Designing a minibinder against viral A-type inclusion protein

The target is viral A-type inclusion protein from Hymenobacter, possibly a single domain of it.

Target sequence: MLLACQSTPEQSPTGGPAPENTRAAVLQHHDALMARLNGLVQEQLRSKGQLKTLARDTAPEALRRPEARRLRRLLGGLRAAEEAMMTWMHQYQEPDTARLTAHQYEDFWATEAEELRALDRLMSQALDSARTVR

Starting binder sequence: NKGMSPESRAYRRENLLHPSKLNQELMEWIDRMAVASGDDSEEAQADYRRKMDAVKAPYNKAASALAELEA

Here is the predicted structure of the unmutated complex.
């Protein structure tokens, strides 16, 4: 007989929002993503330079074309990640706690947290793809 | 959601092709968030700016180099 069911009940949500969905956690996550902006631009520099070198290459077009397409897709992904970060920053408005219910305030931060996770995935995917060029 | 609003699309069209506007966005964010930290301490605000300037400076150098390469 198994009597190992001493599972801890999940903590009640009445104790506050999940730790990752707080203002402090969301903004800390954003600040960490800001540190990766330089990397996005550095990889754009490398990809653009490689495209310019490829344009001067004497190899046949059939050999150059697949690589040029890959570099252009990589460059597009890197730019999209940078632009998405700037757009998020541009749209961000500090919620007015005097005008929101506690539920609305928590929903605001849950939404922002999800958007930052999407940004994080976008940036990571672009940077990971850039590693295969090295 | 917020990424595809009419305002967001207009912002992207009019601003994200201008490197000086990207730098301005970063400066405005840093200024806004130093104040919004909920800390009225001038020292704490200065510390936030220093931390963020260390992020912004290499980005701006790289972005300027990219703009020159694309010109």
């Amino acid at each position: 007989m198994l009597l190992a069911c001493q599972s801890t009940p999940e903590q009640s949500p009445t104790g506050g929002p999940a730790p990752e969905n707080t203002r402090a956690a969301v903004l800390q996550h954003h600040d960490a993503l800001m540190a990766r902006l330089n990397g996005l631009v550095q990889e754009q520099l490398r990809s653009k330079g490689q495209l310019k070198t490829l344009a001067r290459d004497t190899a046949p077009e059939a050999l150059r074309r697949p690589e040029a397409r890959r570099l252009r897709r990589l460059l597009g992904g890197l730019r999209a990640a940078e632009e998405a970060m700037m757009t998020w920053m541009h749209q961000y408005q500090e919620p007015d706690t005097a005008r929101l219910t506690a539920h609305q305030y928590e929903d605001f931060w849950a939404t922002e947290a999800e958007e930052l996770r999407a940004l994080d995935r976008l940036m990571s995917q672009a940077l990971d793809s850039a590693r295969t060029v090295r | 959601n917020k990424g595809m609003s009419p305002e967001s699309r207009a912002y992207r069209r009019e601003n994200l092709l201008h490197p000086s506007k990207l730098n301005q966005e970063l400066m405005e964010w840093i200024d806004r968030m130093a104040v919004a930290s909920g800390d009225d301490s001038e020292e704490a605000q200065a510390d936030y700016r220093r931390k963020m300037d260390a992020v912004k400076a290499p980005y701006n150098k790289a972005a300027s180099a990219l703009a020159e390469l694309e010109a």

Every structure and binding outcome here comes from computation rather than experiment.

Trial 1 makes Tyr11Ser + Ala62Phe, and what this does to predicted binding is reduce it sharply from the starting design, which remains the current lead. Binder Tyr11, in helix 1, has no steady target contact, while Ala62, in helix 3, rests against target Val41. The variant cannot be placed confidently on the target. A phenyl ring may be too large where a methyl group fits, though the two edits are not separated.

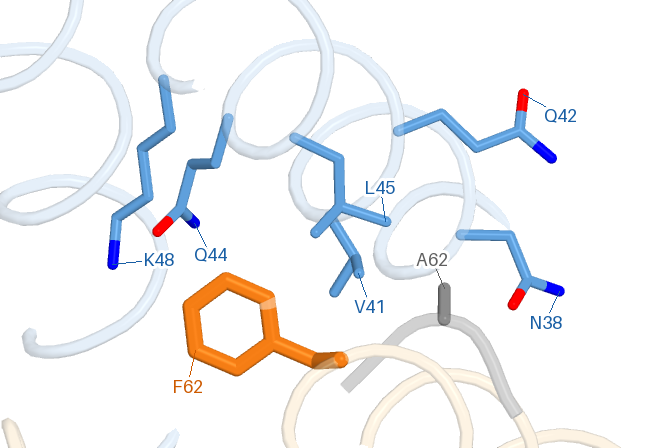
Ala62Phe, with the old side chain in gray, the new one in orange, and target residues including Val41, Gln44 and Leu45 in blue. Here and below, any dashes link polar atoms that lie close in one sampled model; the text follows the consensus of the predictions, so the two can differ.

Trial 2 is Trp29Val + Tyr48Val. Predicted affinity: much worse. Binder Trp29, in helix 2, lies against target His30, Met34, Trp88, Met89 and Tyr92, and binder Tyr48, in helix 3, hydrogen-bonds to target Asp31. Valine offers neither a broad ring nor a hydroxyl, which plausibly explains why no reliable complex emerges.

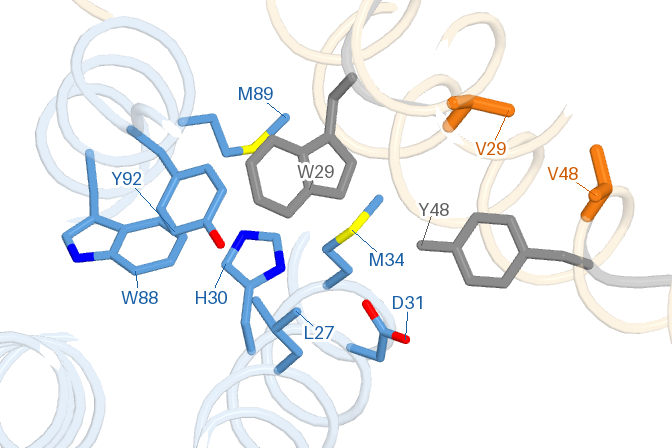
Trp29Val + Tyr48Val laid onto the earlier pose, near target His30, Asp31, Trp88 and Tyr92.

In trial 3, the binder bearing Ser8Asp + Ala36Glu is predicted to stick far less well than the current lead. Binder Ser8, in helix 1, has no steady partner, and Ala36, in helix 2, hydrogen-bonds through its backbone to target Arg23. Both edits add negative charge, but the variant's placement is too uncertain to show what either carboxylate meets.

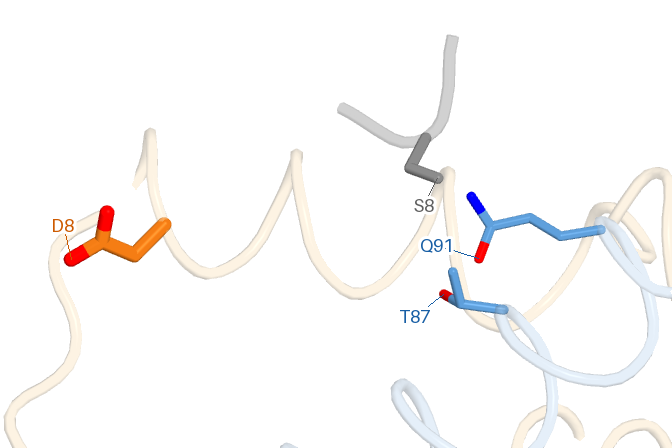
Ser8Asp laid onto the earlier pose, near target Thr87 and Gln91.

Trial 4 modifies the binder through Met33Trp + Leu66Trp, and its predicted affinity falls steeply. Binder Met33, in helix 2, touches target Leu27 and Tyr92, while binder Leu66, in helix 3, fits against target Val41, Gln44 and Leu45. No dependable binding mode remains. Tryptophan is still hydrophobic, but its large, rigid ring may crowd one or both sites.

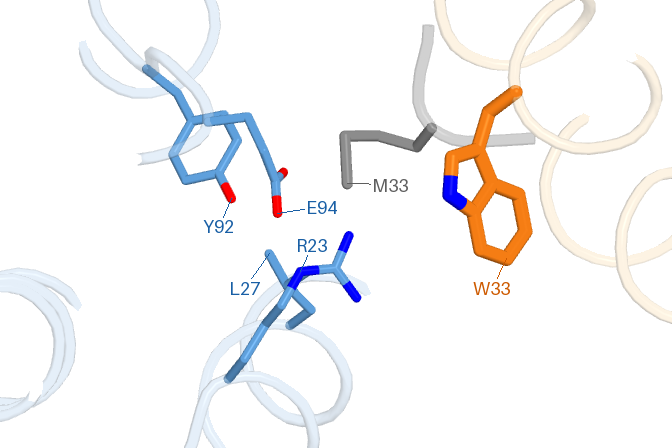
Met33Trp laid onto the earlier pose, near target Leu27 and Tyr92.

What Tyr11Phe + Ala62Asn does in trial 5 is greatly weaken predicted binding. Binder position 11 loses only a hydroxyl, whereas position 62 gains a polar amide beside target Val41, and the complex becomes uncertain. Together with trial 1, this suggests that position 62 suits a small, nonpolar residue, although both trials also alter Tyr11.

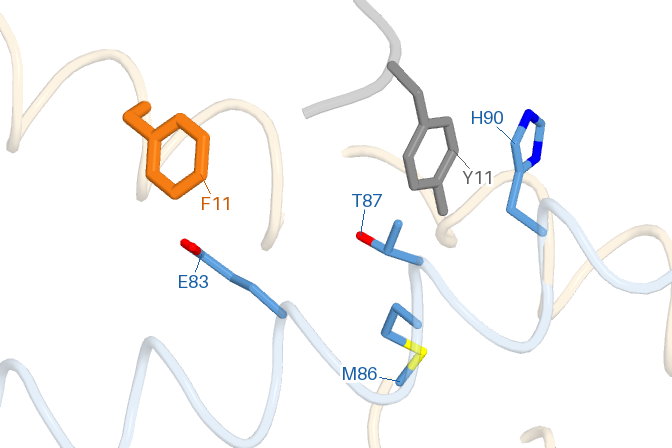
Tyr11Phe laid onto the earlier pose, near target Met86, Thr87 and His90.

Trial 6 is Lys2Gln + Arg32Tyr. Computed affinity: far lower. Binder Lys2, in a loop, has no steady contact at this stage, while Arg32, in helix 2, hydrogen-bonds to the backbone of target Met89. Tyrosine may be unable to replace arginine's long, flexible donor, but there is no trustworthy pose to check.

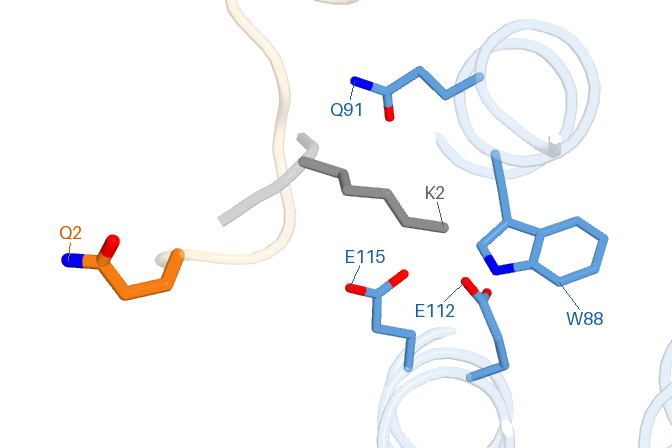
Lys2Gln laid onto the earlier pose, near target Gln91, Glu112 and Glu115.

The trial 7 binder, bearing Tyr11Gln + Pro58Thr, is expected to hold the target much more weakly than the current lead. Binder Pro58, in helix 3, rests on target Asn38, and Tyr11 has no lasting contact. Replacing a helical proline might seem harmless, yet the variant finds no convincing position. The contacts do not explain so large a loss.

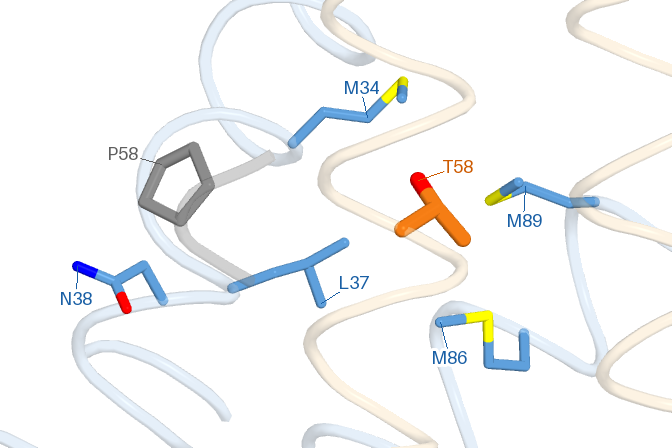
Pro58Thr laid onto the earlier pose, near target Met34, Leu37 and Asn38.

Trial 8 changes the binder through Arg12Thr + Trp29Val, and modelled affinity drops heavily. Binder Arg12, in helix 1, has no steady partner in the current lead, so suspicion falls on removing the Trp29 ring from the patch around target Trp88 and Tyr92. As in trial 2, valine here accompanies an unreliable complex, though never as the only edit.

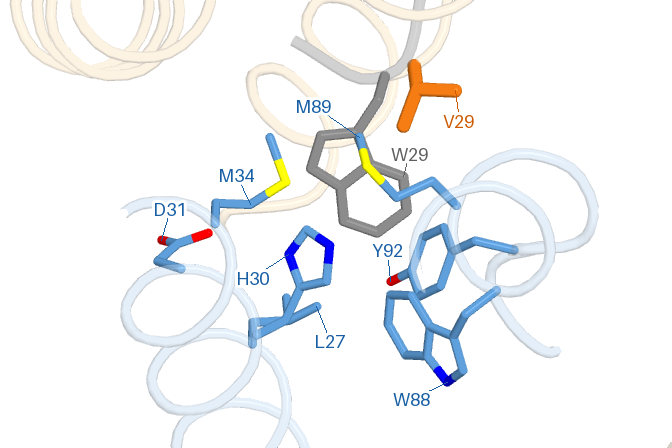
Trp29Val among target His30, Met34, Trp88, Met89 and Tyr92.

What Ser8Asp + Ala36Ile does in trial 9 is improve predicted binding, and this variant becomes the current lead. Binder Asp8 gains a hydrogen bond to target Gln91. Binder position 36 trades its backbone bond to target Arg23 for packing against target Glu94. Trial 3 differs only in having glutamate at 36, so isoleucine is clearly preferred to it, perhaps because glutamate repels Glu94. The gain over the start still belongs to both edits together.

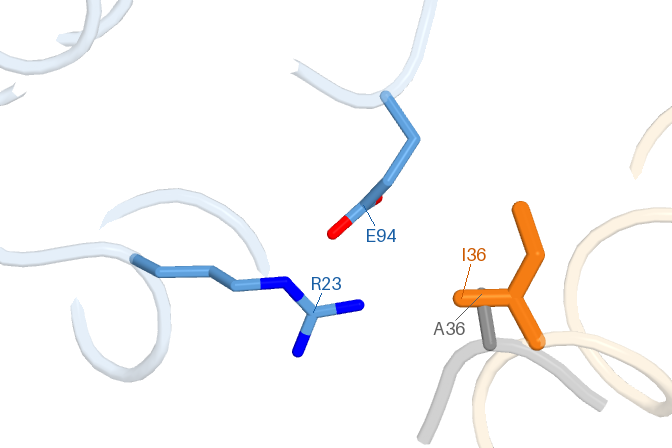
Ala36Ile beside target Arg23 and Glu94.

Trial 10 is Tyr11Arg + Leu22Val. Predicted affinity: improved, so both edits join the current lead. Binder Tyr11 has come to lie against target His90, a contact that arginine gives up. In helix 2, the smaller Val22 keeps target Met86 but releases Glu82. Meanwhile binder Leu17 settles onto target Glu82, Glu83 and Met86, while binder Leu26, Ile36 and Pro58 lose target Met86, Glu94 and Asn38, respectively. The benefit may come from this reseating more than from either new side chain's own contacts.

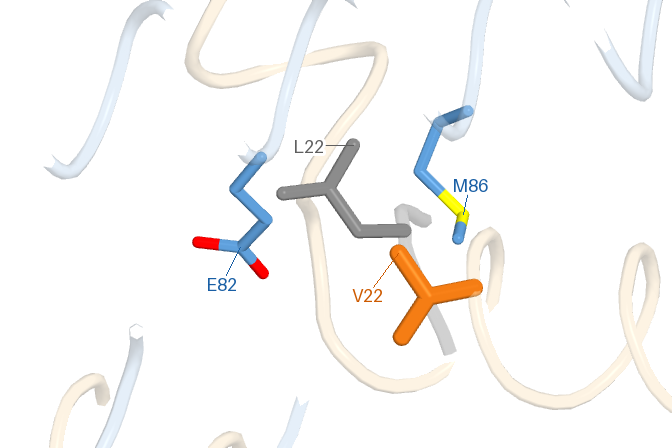
Leu22Val beside target Glu82 and Met86.

In trial 11, the binder bearing Ser20Ile + Val22Leu is predicted to stick far worse than the current lead. Binder Ser20, in helix 2, makes no steady contact, and Val22 touches target Met86. The variant has no well-defined placement. Earlier designs dock with Leu22, so the cause may be the hydrophobic, branched Ile20 or the combination.

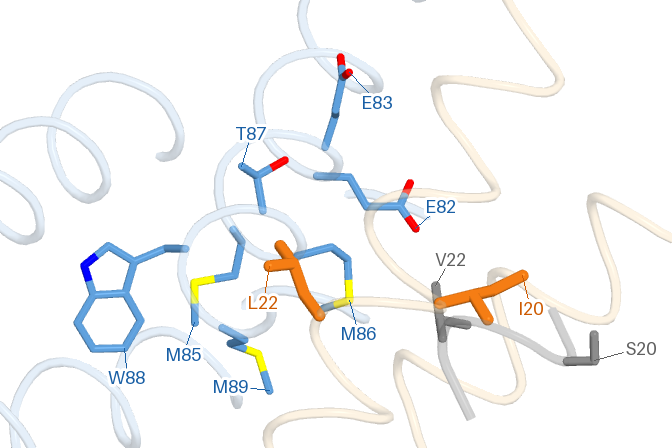
Ser20Ile + Val22Leu laid onto the earlier pose, near target Glu82, Glu83 and Met86.

Trial 12 alters the binder through Trp29Phe + Met52Ile, and expected affinity falls a long way. Binder Trp29 covers the patch around target His30, Met34 and Trp88, while binder Met52, in helix 3, lies along target Asp31 and Met34. A smaller ring and a shorter, branched chain could together loosen the packing around Met34, but the new complex is too uncertain to confirm this.

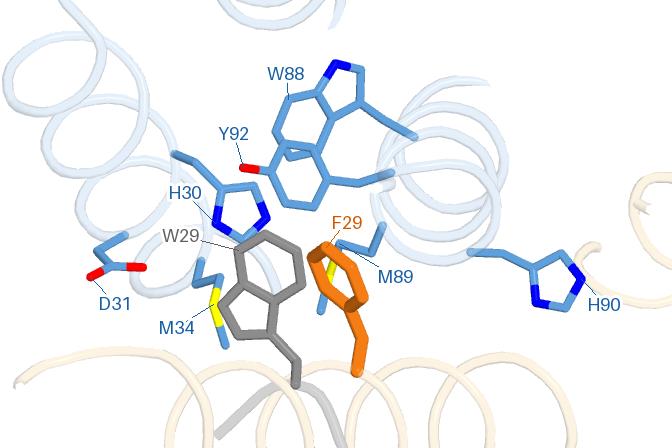
Trp29Phe laid onto the earlier pose, near target His30, Met34, Trp88 and Tyr92.

The effect of Ala65Phe + Glu70Gln in trial 13 is to cut predicted binding severely. Near the end of helix 3, binder Ala65 touches target Leu45, and binder Glu70 forms a salt bridge with target Lys48. Glutamine removes the charge that bridge needs, and phenylalanine adds considerable bulk. Either could explain the lack of a credible pose.

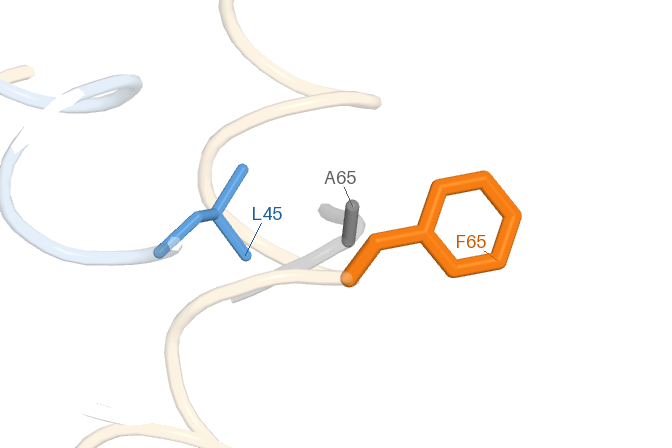
Ala65Phe laid onto the earlier pose, beside target Leu45.

Trial 14 is Arg13Met + Val55Leu. Modelled affinity: much reduced. Binder Arg13, in helix 1, lies against target Arg79 and Ala80 and forms a salt bridge with Glu83, which neutral methionine cannot do. Binder Val55, in helix 3, fits against target Met34 and Ala35, where leucine may be too long. With the variant's position unresolved, both explanations remain open.

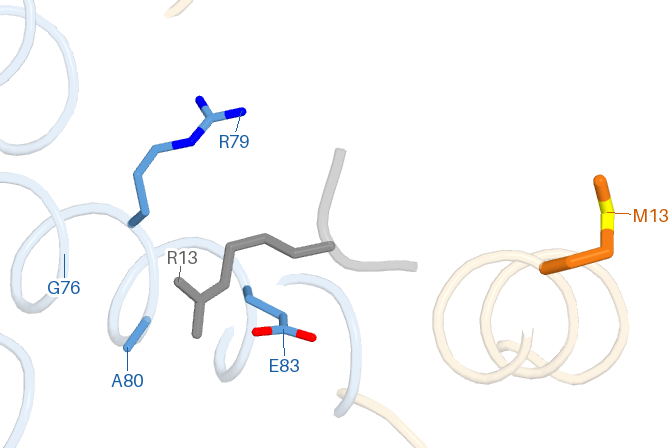
Arg13Met laid onto the earlier pose, near target Arg79, Ala80 and Glu83.

The trial 15 binder, bearing Leu16Ser + Glu25Tyr, is predicted to bind less well than the current lead. In helix 1, serine loses the contact that Leu16 makes with target Met86. In helix 2, Tyr25 leans on target Met86 and His90 but lacks glutamate's hydrogen bonds to His90. Binder Tyr48 also loses target Asp31. These losses apparently outweigh the contacts gained by binder Arg32 with the backbone of target Tyr92 and by binder Ile36 with target Glu94.

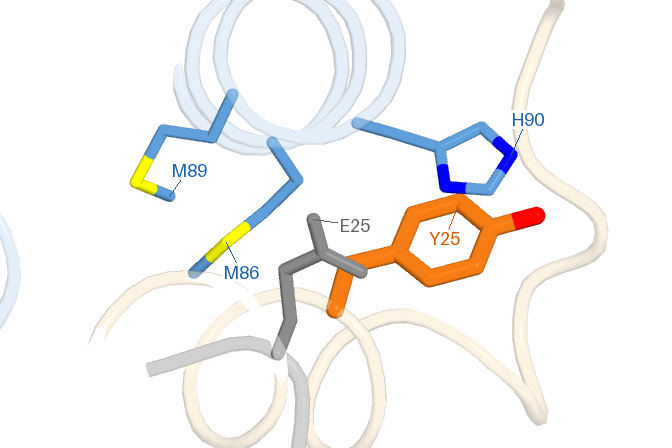
Glu25Tyr beside target Met86, Met89 and His90.

Trial 16 modifies the binder through Leu17His + Ala63Lys, and predicted affinity rises, making this the current lead. In helix 3, Ala63 only grazes target Val41, whereas lysine lies against it and forms a salt bridge with target Glu82. A hydrocarbon stem with a positive tip suits that pair of neighbours. In helix 1, His17 gives up leucine's broad packing and merely brushes target Arg79.

Elsewhere, binder Lys2 pairs with target Glu115, binder Met4 meets target Gln91, and binder Arg12 hydrogen-bonds to the backbone of target Met86. Binder Leu16 and Val22 ease off Met86, and binder Glu25 loses its bond to the backbone of target His90. Lys63 is an appealing explanation, but it is not tested alone.

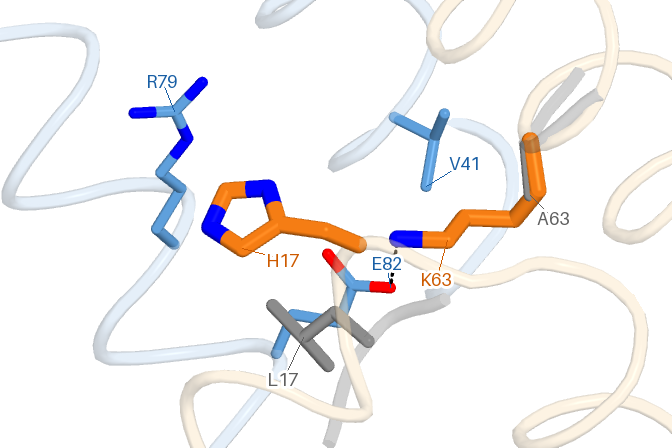
Leu17His + Ala63Lys, with the old binder laid onto the new pose, near target Val41, Arg79 and Glu82.

What Val22Leu + Lys63Ala does in trial 17 is reduce predicted binding. Binder Leu22 spreads over target Glu82, Glu83 and Met86, and binder Glu25 and Pro58 regain target His90 and Asn38. However, the salt bridges from binder positions 63 and 13 disappear, as does the bond from Arg12 to the target backbone. Extra packing seems a poor exchange for charge pairing on this acidic patch.

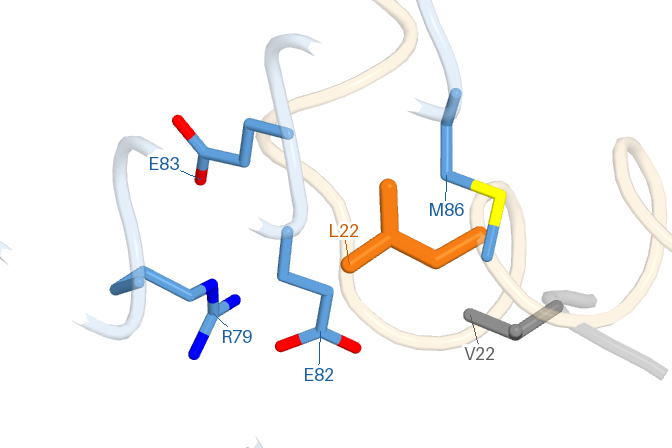
Val22Leu beside target Arg79, Glu82, Glu83 and Met86.

Trial 18 is Trp29Phe + Ala65Glu. Predicted affinity: about the same, so the current lead stays. Binder Phe29 keeps target His30, Trp88 and Met89, although both it and binder Arg32 lose target Tyr92. Binder Glu65 touches target Leu45 as alanine does, and binder Val55 picks up target Ala35. A smaller aromatic ring can therefore serve at 29, suggesting that the loss in trial 12 involves Met52Ile or that earlier sequence background.

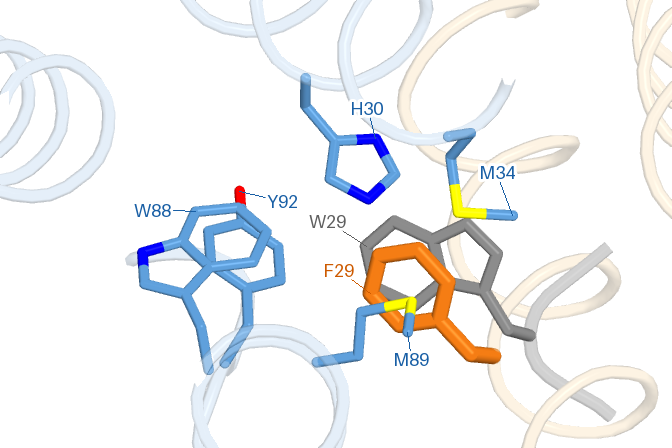
Trp29Phe among target His30, Trp88, Met89 and Tyr92.

In trial 19, the binder bearing His17Leu + Val22Leu is expected to stick less well than the current lead. Binder position 17 loses its faint touch on target Arg79 without recovering leucine's earlier packing. Binder Leu22 sits more fully on target Met86, and binder Val55 gains target Ala35, but binder Arg12 loses its bond to the Met86 backbone. The same bond disappears in trial 17, hinting that leucine at 22 disturbs the seating of helix 1.

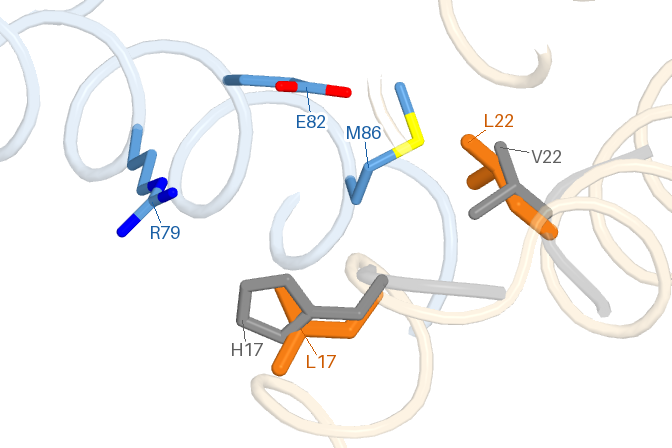
His17Leu + Val22Leu beside target Arg79, Glu82 and Met86.

The best design overall comes from trial 16 and carries Ser8Asp + Tyr11Arg + Leu17His + Leu22Val + Ala36Ile + Ala63Lys. It is predicted to bind far better than the start, with a confidently modelled interface.

Final binder sequence: NKGMSPEDRARRRENLHHPSKVNQELMEWIDRMAVISGDDSEEAQADYRRKMDAVKAPYNKAKSALAELEA

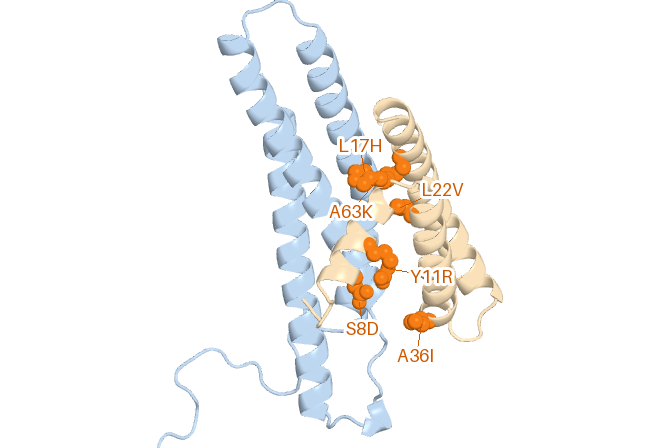
The whole final complex, with the target in pale blue, the binder in pale orange, and side chains that differ from the start as orange spheres.

The predictions favor a binder with a closely fitted hydrophobic centre. Binder position 29 calls for an aromatic ring against target His30, Trp88 and Met89, with tryptophan also reaching Tyr92. Binder Leu26, Met33, Met52 and Val55 supply the surrounding packing. Along helix 3, binder Tyr59, Ala62, Leu66 and Leu69 cover the target helix from Leu37 to Lys52. Position 62 appears best kept small, valine is favored over leucine at 22, and isoleucine over glutamate at 36.

Around that centre, they favor complementary charges: binder Arg13 with target Glu83, Lys63 with target Glu82, Lys2 with target Glu112 and Glu115, and Glu70 with target Arg79 or Lys48. Hydrogen-bond donors complete the interface, with binder Arg12 and Arg32 reaching the target backbone, and binder Tyr48 and Tyr59 reaching target Asp31 and Glu82.

They disfavor large aromatic replacements at binder positions 33, 62, 65 and 66, valine at 29, and giving up salt bridges or hydrogen bonds for more packing. Because the edits come in pairs, most of these single-position preferences remain inferences.